# Mutating a nanobody against a sigma-70 family sigma factor

The target, a sigma-70 family RNA polymerase sigma factor from Pseudomonadota (possibly one domain of it): ADEQSRGAVVAAIAGLPERLQMVIQLYFVEELNLAEIAEVLSVSVPRVHQLKAQALDKLRAALGDEFDVL

The starting nanobody: QVQLQESGGGLVQAGDSLRLSCAASGRTISSYSMGWFRQAPGKEREFVAASARRTYYADSVKGRFTISRNNAKNTVYLQMNSLKPEDTAVYYCVAIEIDDDDDDVDGPGSDYWGQGTQVTVSS

The two are predicted to dock like this:
Amino acid sequence: ADEQSRGAVVAAIAGLPERLQMVIQLYFVEELNLAEIAEVLSVSVPRVHQLKAQALDKLRAALGDEFDVL
Amino acid sequence: QVQLQESGGGLVQAGDSLRLSCAASGRTISSYSMGWFRQAPGKEREFVAASARRTYYADSVKGRFTISRNNAKNTVYLQMNSLKPEDTAVYYCVAIEIDDDDDDVDGPGSDYWGQGTQVTVSS
């Protein structure tokens, strides 16, 4: 990925609702598994699956072709 | 409603230790998953540590930071050892309400945040 693509990804993540930013951070940066994320956020594991999917959908909508480079 | 007040921040040298405190009022901390986040100038807020049923840490602080609770004092702590300049940030305590199952991810959450305490680590 080039610097323009990375900047767009960072901006897209910063634009997410806070709870979705937390899920992205915990999953991709901190590499917690979904059960660990569920404990931190006090939600069920299926709910973490849903939140992760929603975050990725919003990122895909914001990034378009740049999302596929990820 | 719970209100959180952080304290214990300050200016220290690399290699030093600090202990942050987060005093809670309004409700007992036993009703929450408690955590610490931090935000350095020009960066997004990042996860540091959480005390739920178990404790969890960001990779960047594992082995150096320890989260703990004192339920009798209604207080959460972050013991920070071997501090580095990269740890410089405003540190926020957060309380995440147990059993909050609100599906509105675009609205305000039921998480409660303190005002933050500054930690500055000089080389």
């Amino acid at each position: 990925a080039d610097e323009q693509s990375r900047g767009a990804v960072v901006a897209a993540i910063a634009g997410l609702p806070e709870r979705l930013q937390m899920v992205i951070q915990l999953y991709f940066v901190e590499e917690l598994n979904l059960a660990e994320i569920a404990e931190v956020l006090s939600v069920s594991v299926p709910r973490v699956h849903q939140l992760k999917a929603q975050a990725l959908d919003k990122l895909r909508a914001a990034l378009g072709d740049e999302f596929d480079v990820l | 409603q719970v209100q959180l007040q952080e304290s214990g921040g300050g200016l220290v040298q690399a290699g030093d230790s600090l202990r942050l405190s987060c005093a809670a009022s309004g409700r007992t901390i036993s009703s929450y998953s408690m955590g610490w986040f931090r935000q350095a100038p020009g960066k997004e807020r990042e996860f540091v540590a959480a005390s739920a049923r178990r404790t969890y840490y960001a990779d960047s602080v594992k082995g150096r930071f320890t989260i703990s609770r004192n339920n009798a004092k209604n207080t959460v702590y972050l013991q920070m050892n071997s501090l580095k300049p990269e740890d410089t940030a405003v540190y926020y305590c957060v309380a995440i309400e147990i059993d909050d199952d609100d599906d509105d991810v675009d609205g305000p959450g039921s998480d409660y945040w303190g005002q933050g305490t500054q930690v500055t680590v000089s080389s």

The site was mostly helical, with charged residues such as E18, R19, E39, R47 and K58 set among the nonpolar M22, L26, V40 and L41, and a loop at S42 to S44. The binder's CDR1 and CDR2 sat around target V40, its framework lay along E18 to E30, and its acidic CDR3 reached toward the basic residues. Numbering is sequential along each chain, not an antibody scheme.

All structures and binding effects here were predicted, not measured in a laboratory. Each step was made on the running best, initially the starting design.

## 1. A52L

Binder A52, in CDR2, packed against target E39. What A52L did, basically, was reduce predicted binding sharply. The variant had no reliable pose from which to read contacts, but alanine probably filled a gap too tight for leucine.

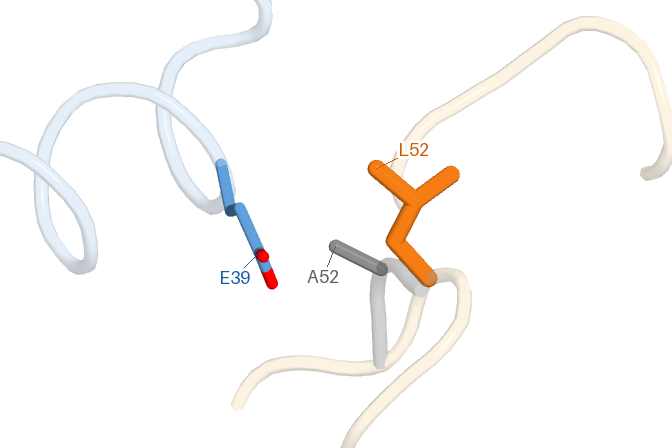
A52L on the earlier pose near target E39, with the old side chain gray, the new one orange and target residues blue. Only one of the repeated predictions is pictured each time, with dashes for its possible hydrogen bonds; only those that persist from model to model count as bonds in the text.

## 2. Y56Q

Binder Y56, also in CDR2, lay against target E36, E39 and V40 and hydrogen-bonded to E39. Following Y56Q, the binder was predicted to hold the target less tightly. Its placement became uncertain. Glutamine can hydrogen-bond, but it lacks the ring's broad face, which may have mattered more.

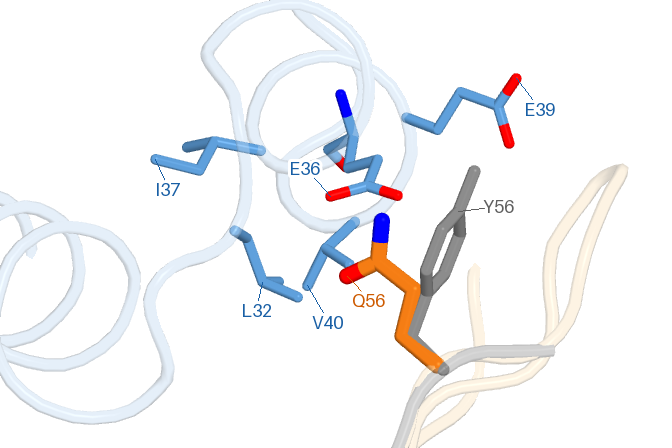
Y56Q on the earlier pose, with target L32, E36, I37, E39 and V40.

## 3. Y56D

The same tyrosine, resting on target E36, E39 and V40, became aspartate. Against the running best, the variant's predicted binding was judged far worse. No dependable pose emerged. Besides removing the ring, the mutation put a negative charge near target glutamates, and repulsion could explain why it cost more than glutamine.

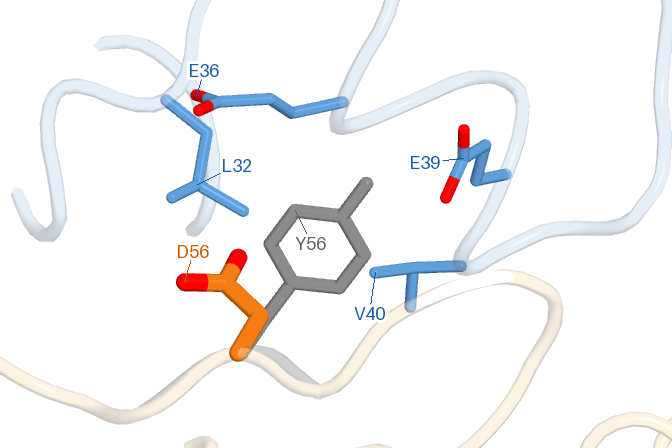
Y56D on the earlier pose, with target L32, E36, E39 and V40.

## 4. Y56L

Leucine offered a nonpolar replacement for the tyrosine on that E36, E39 and V40 patch. Y56L was unfavorable for predicted binding, and the complex was again poorly defined. Hydrophobicity alone seemed insufficient, perhaps because a branched side chain could not cover the helix as a flat ring did.

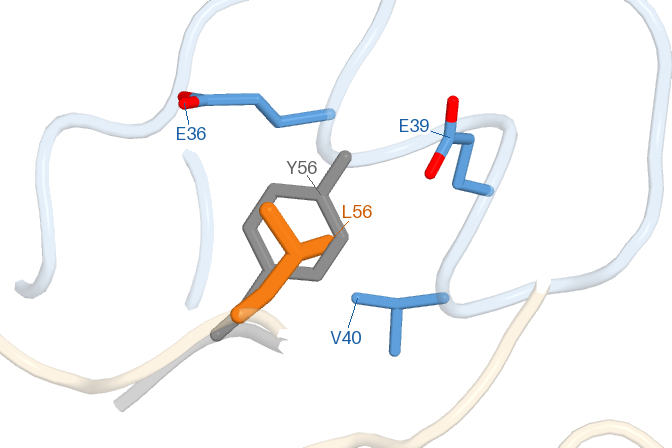
Y56L beside target E36, E39 and V40.

## 5. S33G

Binder S33, in CDR1, hydrogen-bonded to the backbone of target V40. There was reason to expect much weaker binding with S33G. The model could not settle on a pose. Glycine has no hydroxyl to make that bond, and its flexibility may also have loosened the binder locally.

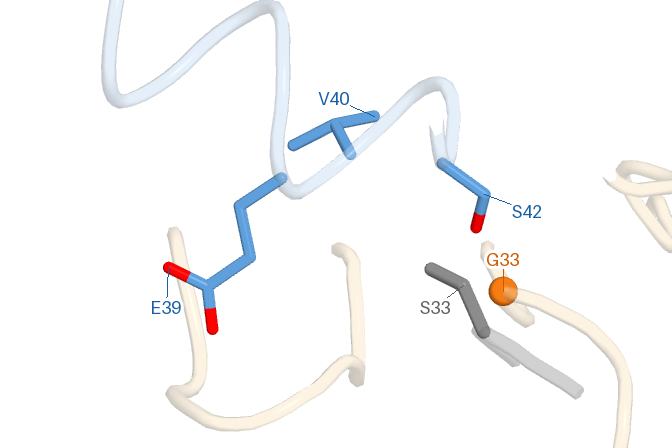
S33G near target E39, V40 and S42.

## 6. Y56F

Y56F removed only the hydroxyl from the binder tyrosine that covered target E36, E39 and V40 and bonded to E39. In this model, it appeared to leave the binder about as good at binding, so tyrosine stayed.

F56 kept the packing without the hydrogen bond, and binder R54 gained packing on E39. Taken with the glutamine, aspartate and leucine variants, this suggested that the aromatic ring was the useful part.

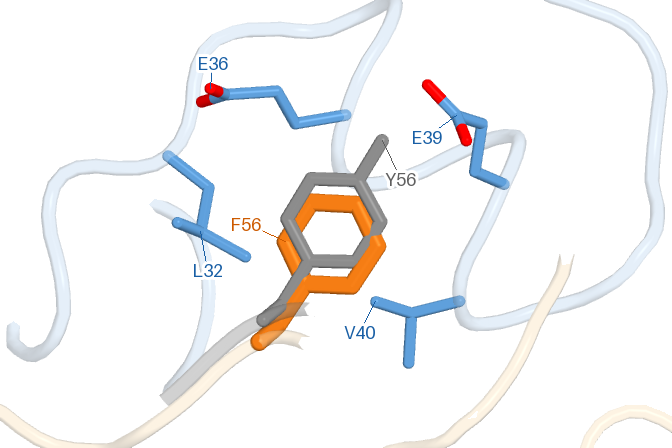
Y56F with target L32, E36, E39 and V40.

## 7. I96S

Binder I96, at the base of CDR3, packed on target L41. What I96S did was cut predicted binding heavily. There was no trustworthy pose to inspect, but a small polar serine would probably have left that leucine poorly covered.

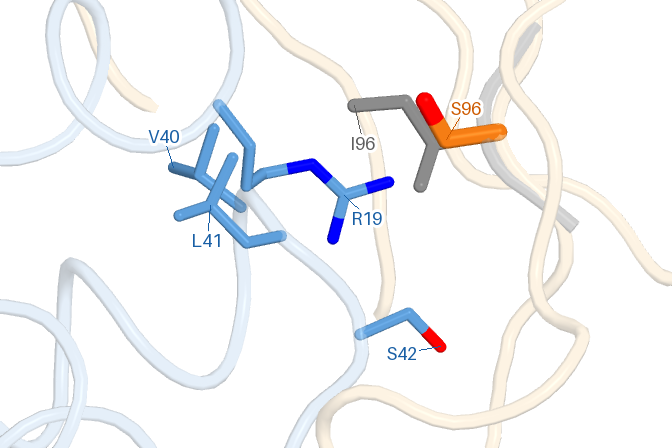
I96S on the earlier pose, with target R19, V40, L41 and S42.

## 8. A58Y

Binder A58, in CDR2, only grazed target E30. Following A58Y, the binder was expected to bind far less tightly, and it could not be placed with confidence. So slight a contact did not explain the loss, though tyrosine may have crowded the target or neighboring binder residues.

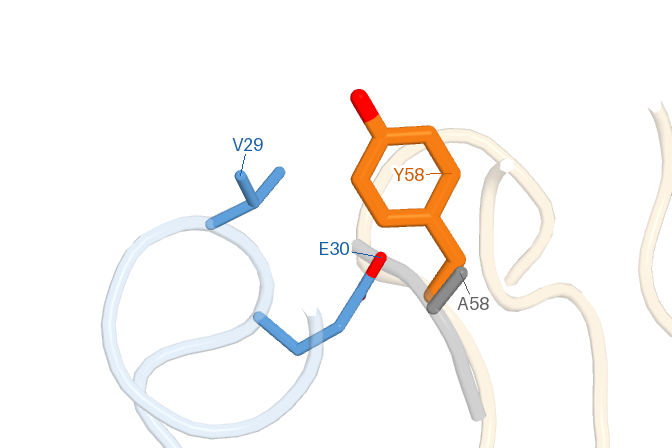
A58Y near target V29 and E30.

## 9. D106L

Binder D106, in CDR3, formed a salt bridge with target K58. The D106L variant's computed binding was judged far worse than that of the running best. Its pose was unresolved. Leucine cannot pair with lysine's charge, so the lost bridge was a likely cause.

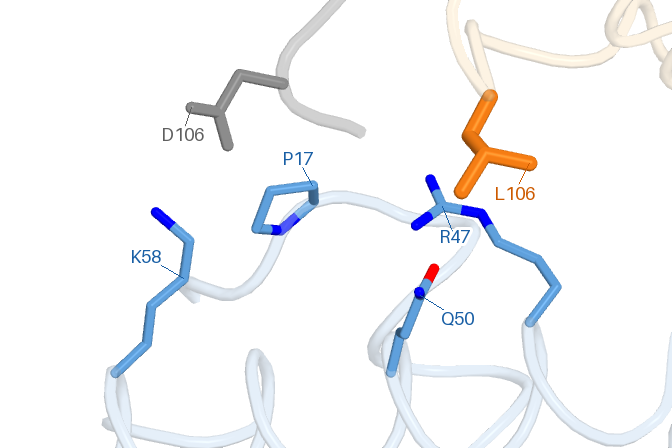
D106L on the earlier pose, with target P17, R47, Q50 and K58.

## 10. D111L

Binder D111, further along CDR3, formed a salt bridge with target R19. D111L was strongly favorable for predicted binding and became the running best.

L111 packed on target E18 and M22, and binder I96 now reached M22 too. Covering the methionine and the aliphatic stem of the glutamate was apparently worth more than the bridge, and removing a negative charge near E18 may have helped. The same substitution had fared very differently at 106, so the surroundings seemed to decide what a salt bridge was worth.

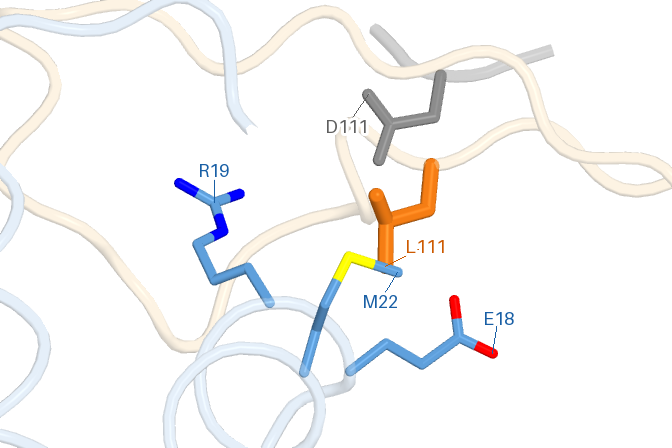
D111L with target E18, R19 and M22.

## 11. D99S

Binder D99, in CDR3, made only glancing contact with target R47. There was reason to expect D99S to make binding neither much stronger nor much weaker, and it was not kept. S99 brushed target V43 and R47, while binder D100 gained packing on V43 and S44. In this design, the charge at 99 seemed to contribute little.

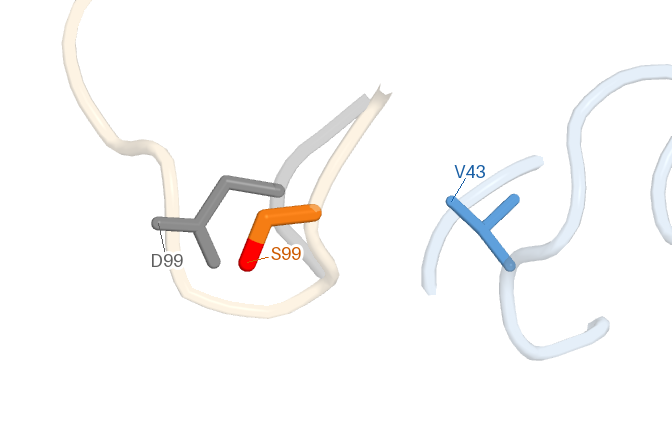
D99S beside target V43.

## 12. G109D

Binder G109, in CDR3, lay just within reach of target R19. In this model, G109D appeared to leave binding roughly unchanged, so glycine stayed.

D109 bridged to R19, packed on target E18 and hydrogen-bonded to its backbone, but also sat close to its like charge. Among other shifts, binder D102 lost its own bridge to R19 and binder V105 its packing there. The gains and losses probably canceled.

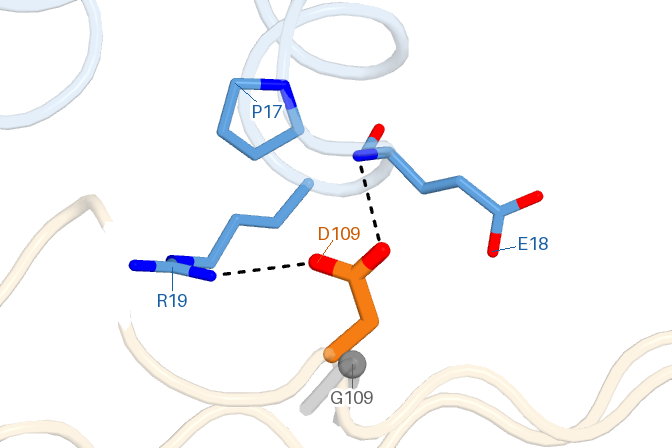
G109D with target P17, E18 and R19.

## 13. I98D

Binder I98, in CDR3, packed against target L41 and V43. Basically, I98D boosted predicted binding, and it joined D111L in the running best.

D98 itself hardly met the target, only skimming S42. Its neighbor, binder D99, gained a salt bridge to target R19 and a backbone-to-backbone hydrogen bond with S42, and binder R54 gained a backbone hydrogen bond with E39. Binder I96 lost contact with M22, and D100 its bonds to S44. The benefit looked indirect, as though removing isoleucine let the loop settle differently.

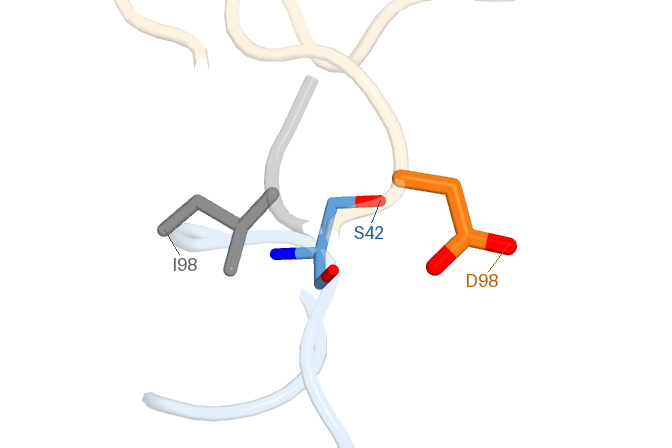
I98D beside target S42, with the old binder laid onto the new pose.

## 14. V105S

Binder V105, in CDR3, now packed on target L51 and Q54. Following V105S, the binder was predicted to bind less tightly. S105 hydrogen-bonded to Q54 but gave up the packing, and binder D106 lost its own bond to Q54. The new polar contact apparently did not make up for uncovering L51.

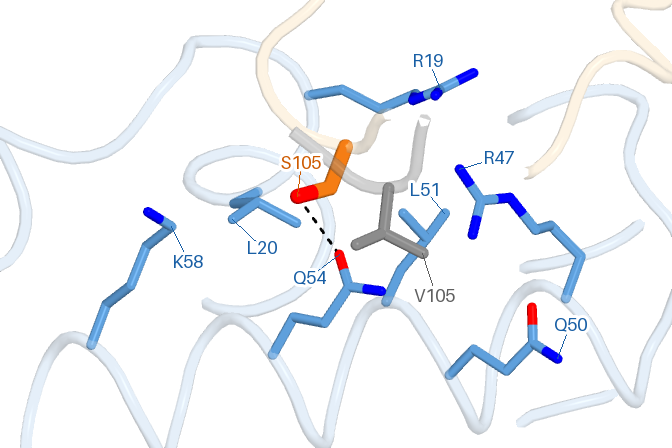
V105S with target R19, L20, R47, Q50, L51, Q54 and K58.

## 15. D98K

D98K reversed the charge of the binder residue that skimmed target S42. The variant's predicted binding was judged about equivalent to the running best, which kept aspartate.

K98 made a backbone hydrogen bond with S42, while binder L111 lost its packing on target E18. Since either charge served, the earlier gain at 98 probably came from replacing isoleucine with something polar rather than from adding an acid.

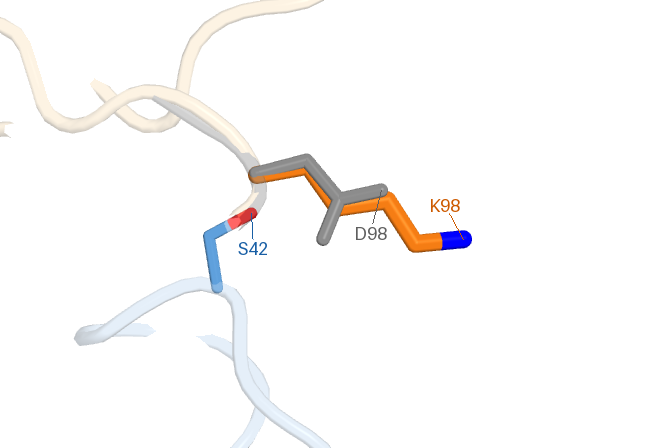
D98K beside target S42.

## 16. L111G

Binder L111 rested on target E18 and M22. L111G was strongly unfavorable for predicted binding. G111 kept no lasting contact with the target, and other CDR3 contacts shifted, although framework W113 picked up packing on M22. Glycine is uncharged too, so leucine's advantage probably lay in its nonpolar bulk, beyond simply removing the aspartate.

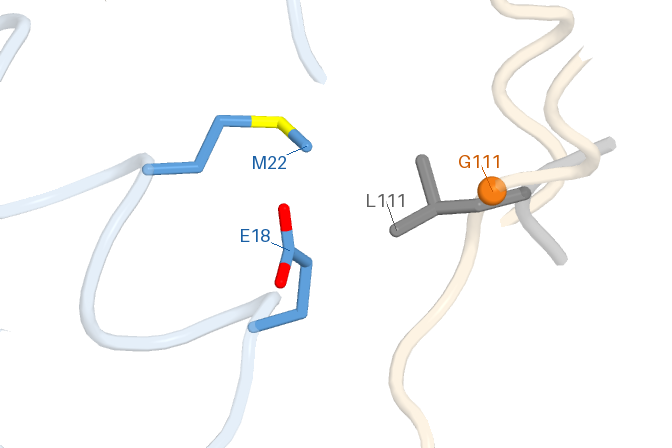
L111G with target E18 and M22.

## 17. S33D

Binder S33 still hydrogen-bonded to the backbone of target V40. There was reason to expect S33D to weaken binding greatly.

D33 packed on V40 and bonded to the backbone of target S42 instead, while binder D99 lost its hold on S42 and V43. A carboxylate cannot donate a hydrogen bond as serine can. With glycine also faring badly, the position seemed to need a small hydroxyl.

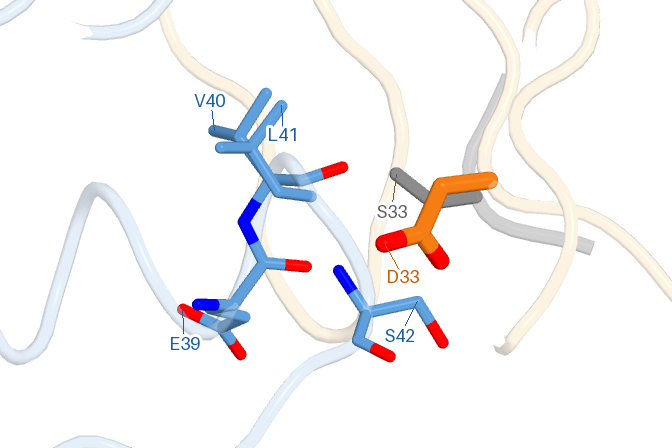
S33D with target E39, V40, L41 and S42.

## 18. E97N

Binder E97, in CDR3, touched target S42 only lightly. In this model, E97N appeared to leave the binder worse at binding. N97 had no persistent target contact, and binder D99 lost its backbone bond to S42 and its packing on V43. E97's own contact hardly explained this, but it may have helped hold the loop in shape.

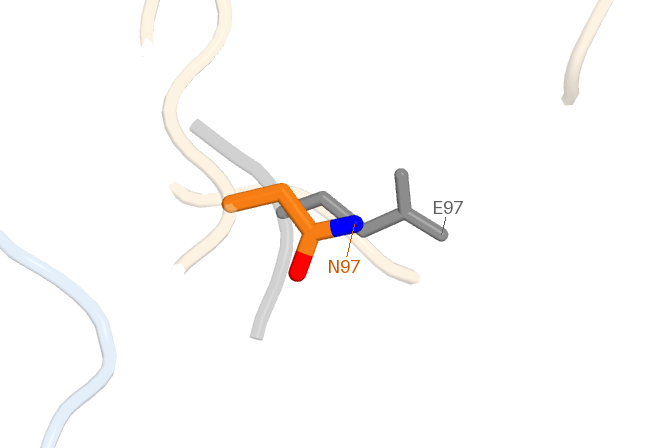
E97N, with no target residue close enough to be drawn.

## The best design and what the target wants

The best design overall was I98D+D111L: QVQLQESGGGLVQAGDSLRLSCAASGRTISSYSMGWFRQAPGKEREFVAASARRTYYADSVKGRFTISRNNAKNTVYLQMNSLKPEDTAVYYCVAIEDDDDDDDVDGPGSLYWGQGTQVTVSS

It was predicted to bind far better than the start, with moderate confidence in the modelled interface.

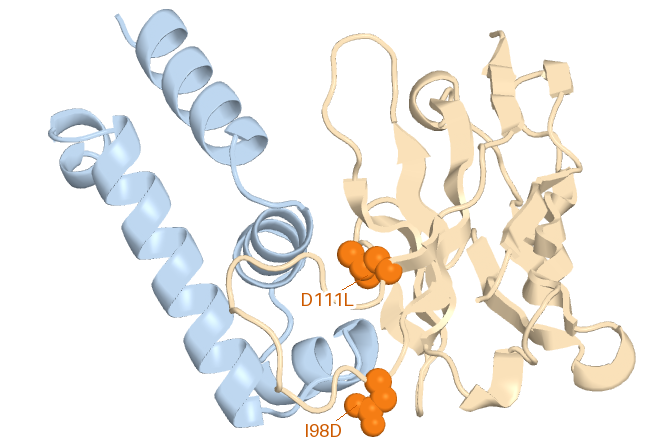
The whole final complex, with the target pale blue, the binder pale orange and the side chains that differ from the start as orange spheres.

The predictions favored nonpolar cover for the target's hydrophobic residues: binder L111 on M22 and the stem of E18, I96 on L41, and V105 on L51. Around target E39 and V40, they favored an aromatic ring at binder 56, serine at 33 and a small residue at 52. Framework F37 and F47 also packed on target M22 and L26, though neither was mutated.

Charge seemed to count only in particular places. The predictions favored keeping binder D106 opposite target K58, while binder 98 did better with a polar residue of either charge than with isoleucine. Binder D99 and D103 paired with target R19, and D103 with R47, but an added bridge to R19 from 109 brought no clear gain.

The changes to avoid, by these predictions, were bulk at binder 52 or 58, an acid at 33 or 56, serine or glycine in place of a nonpolar packing residue, and asparagine in place of E97, slight though its target contact was.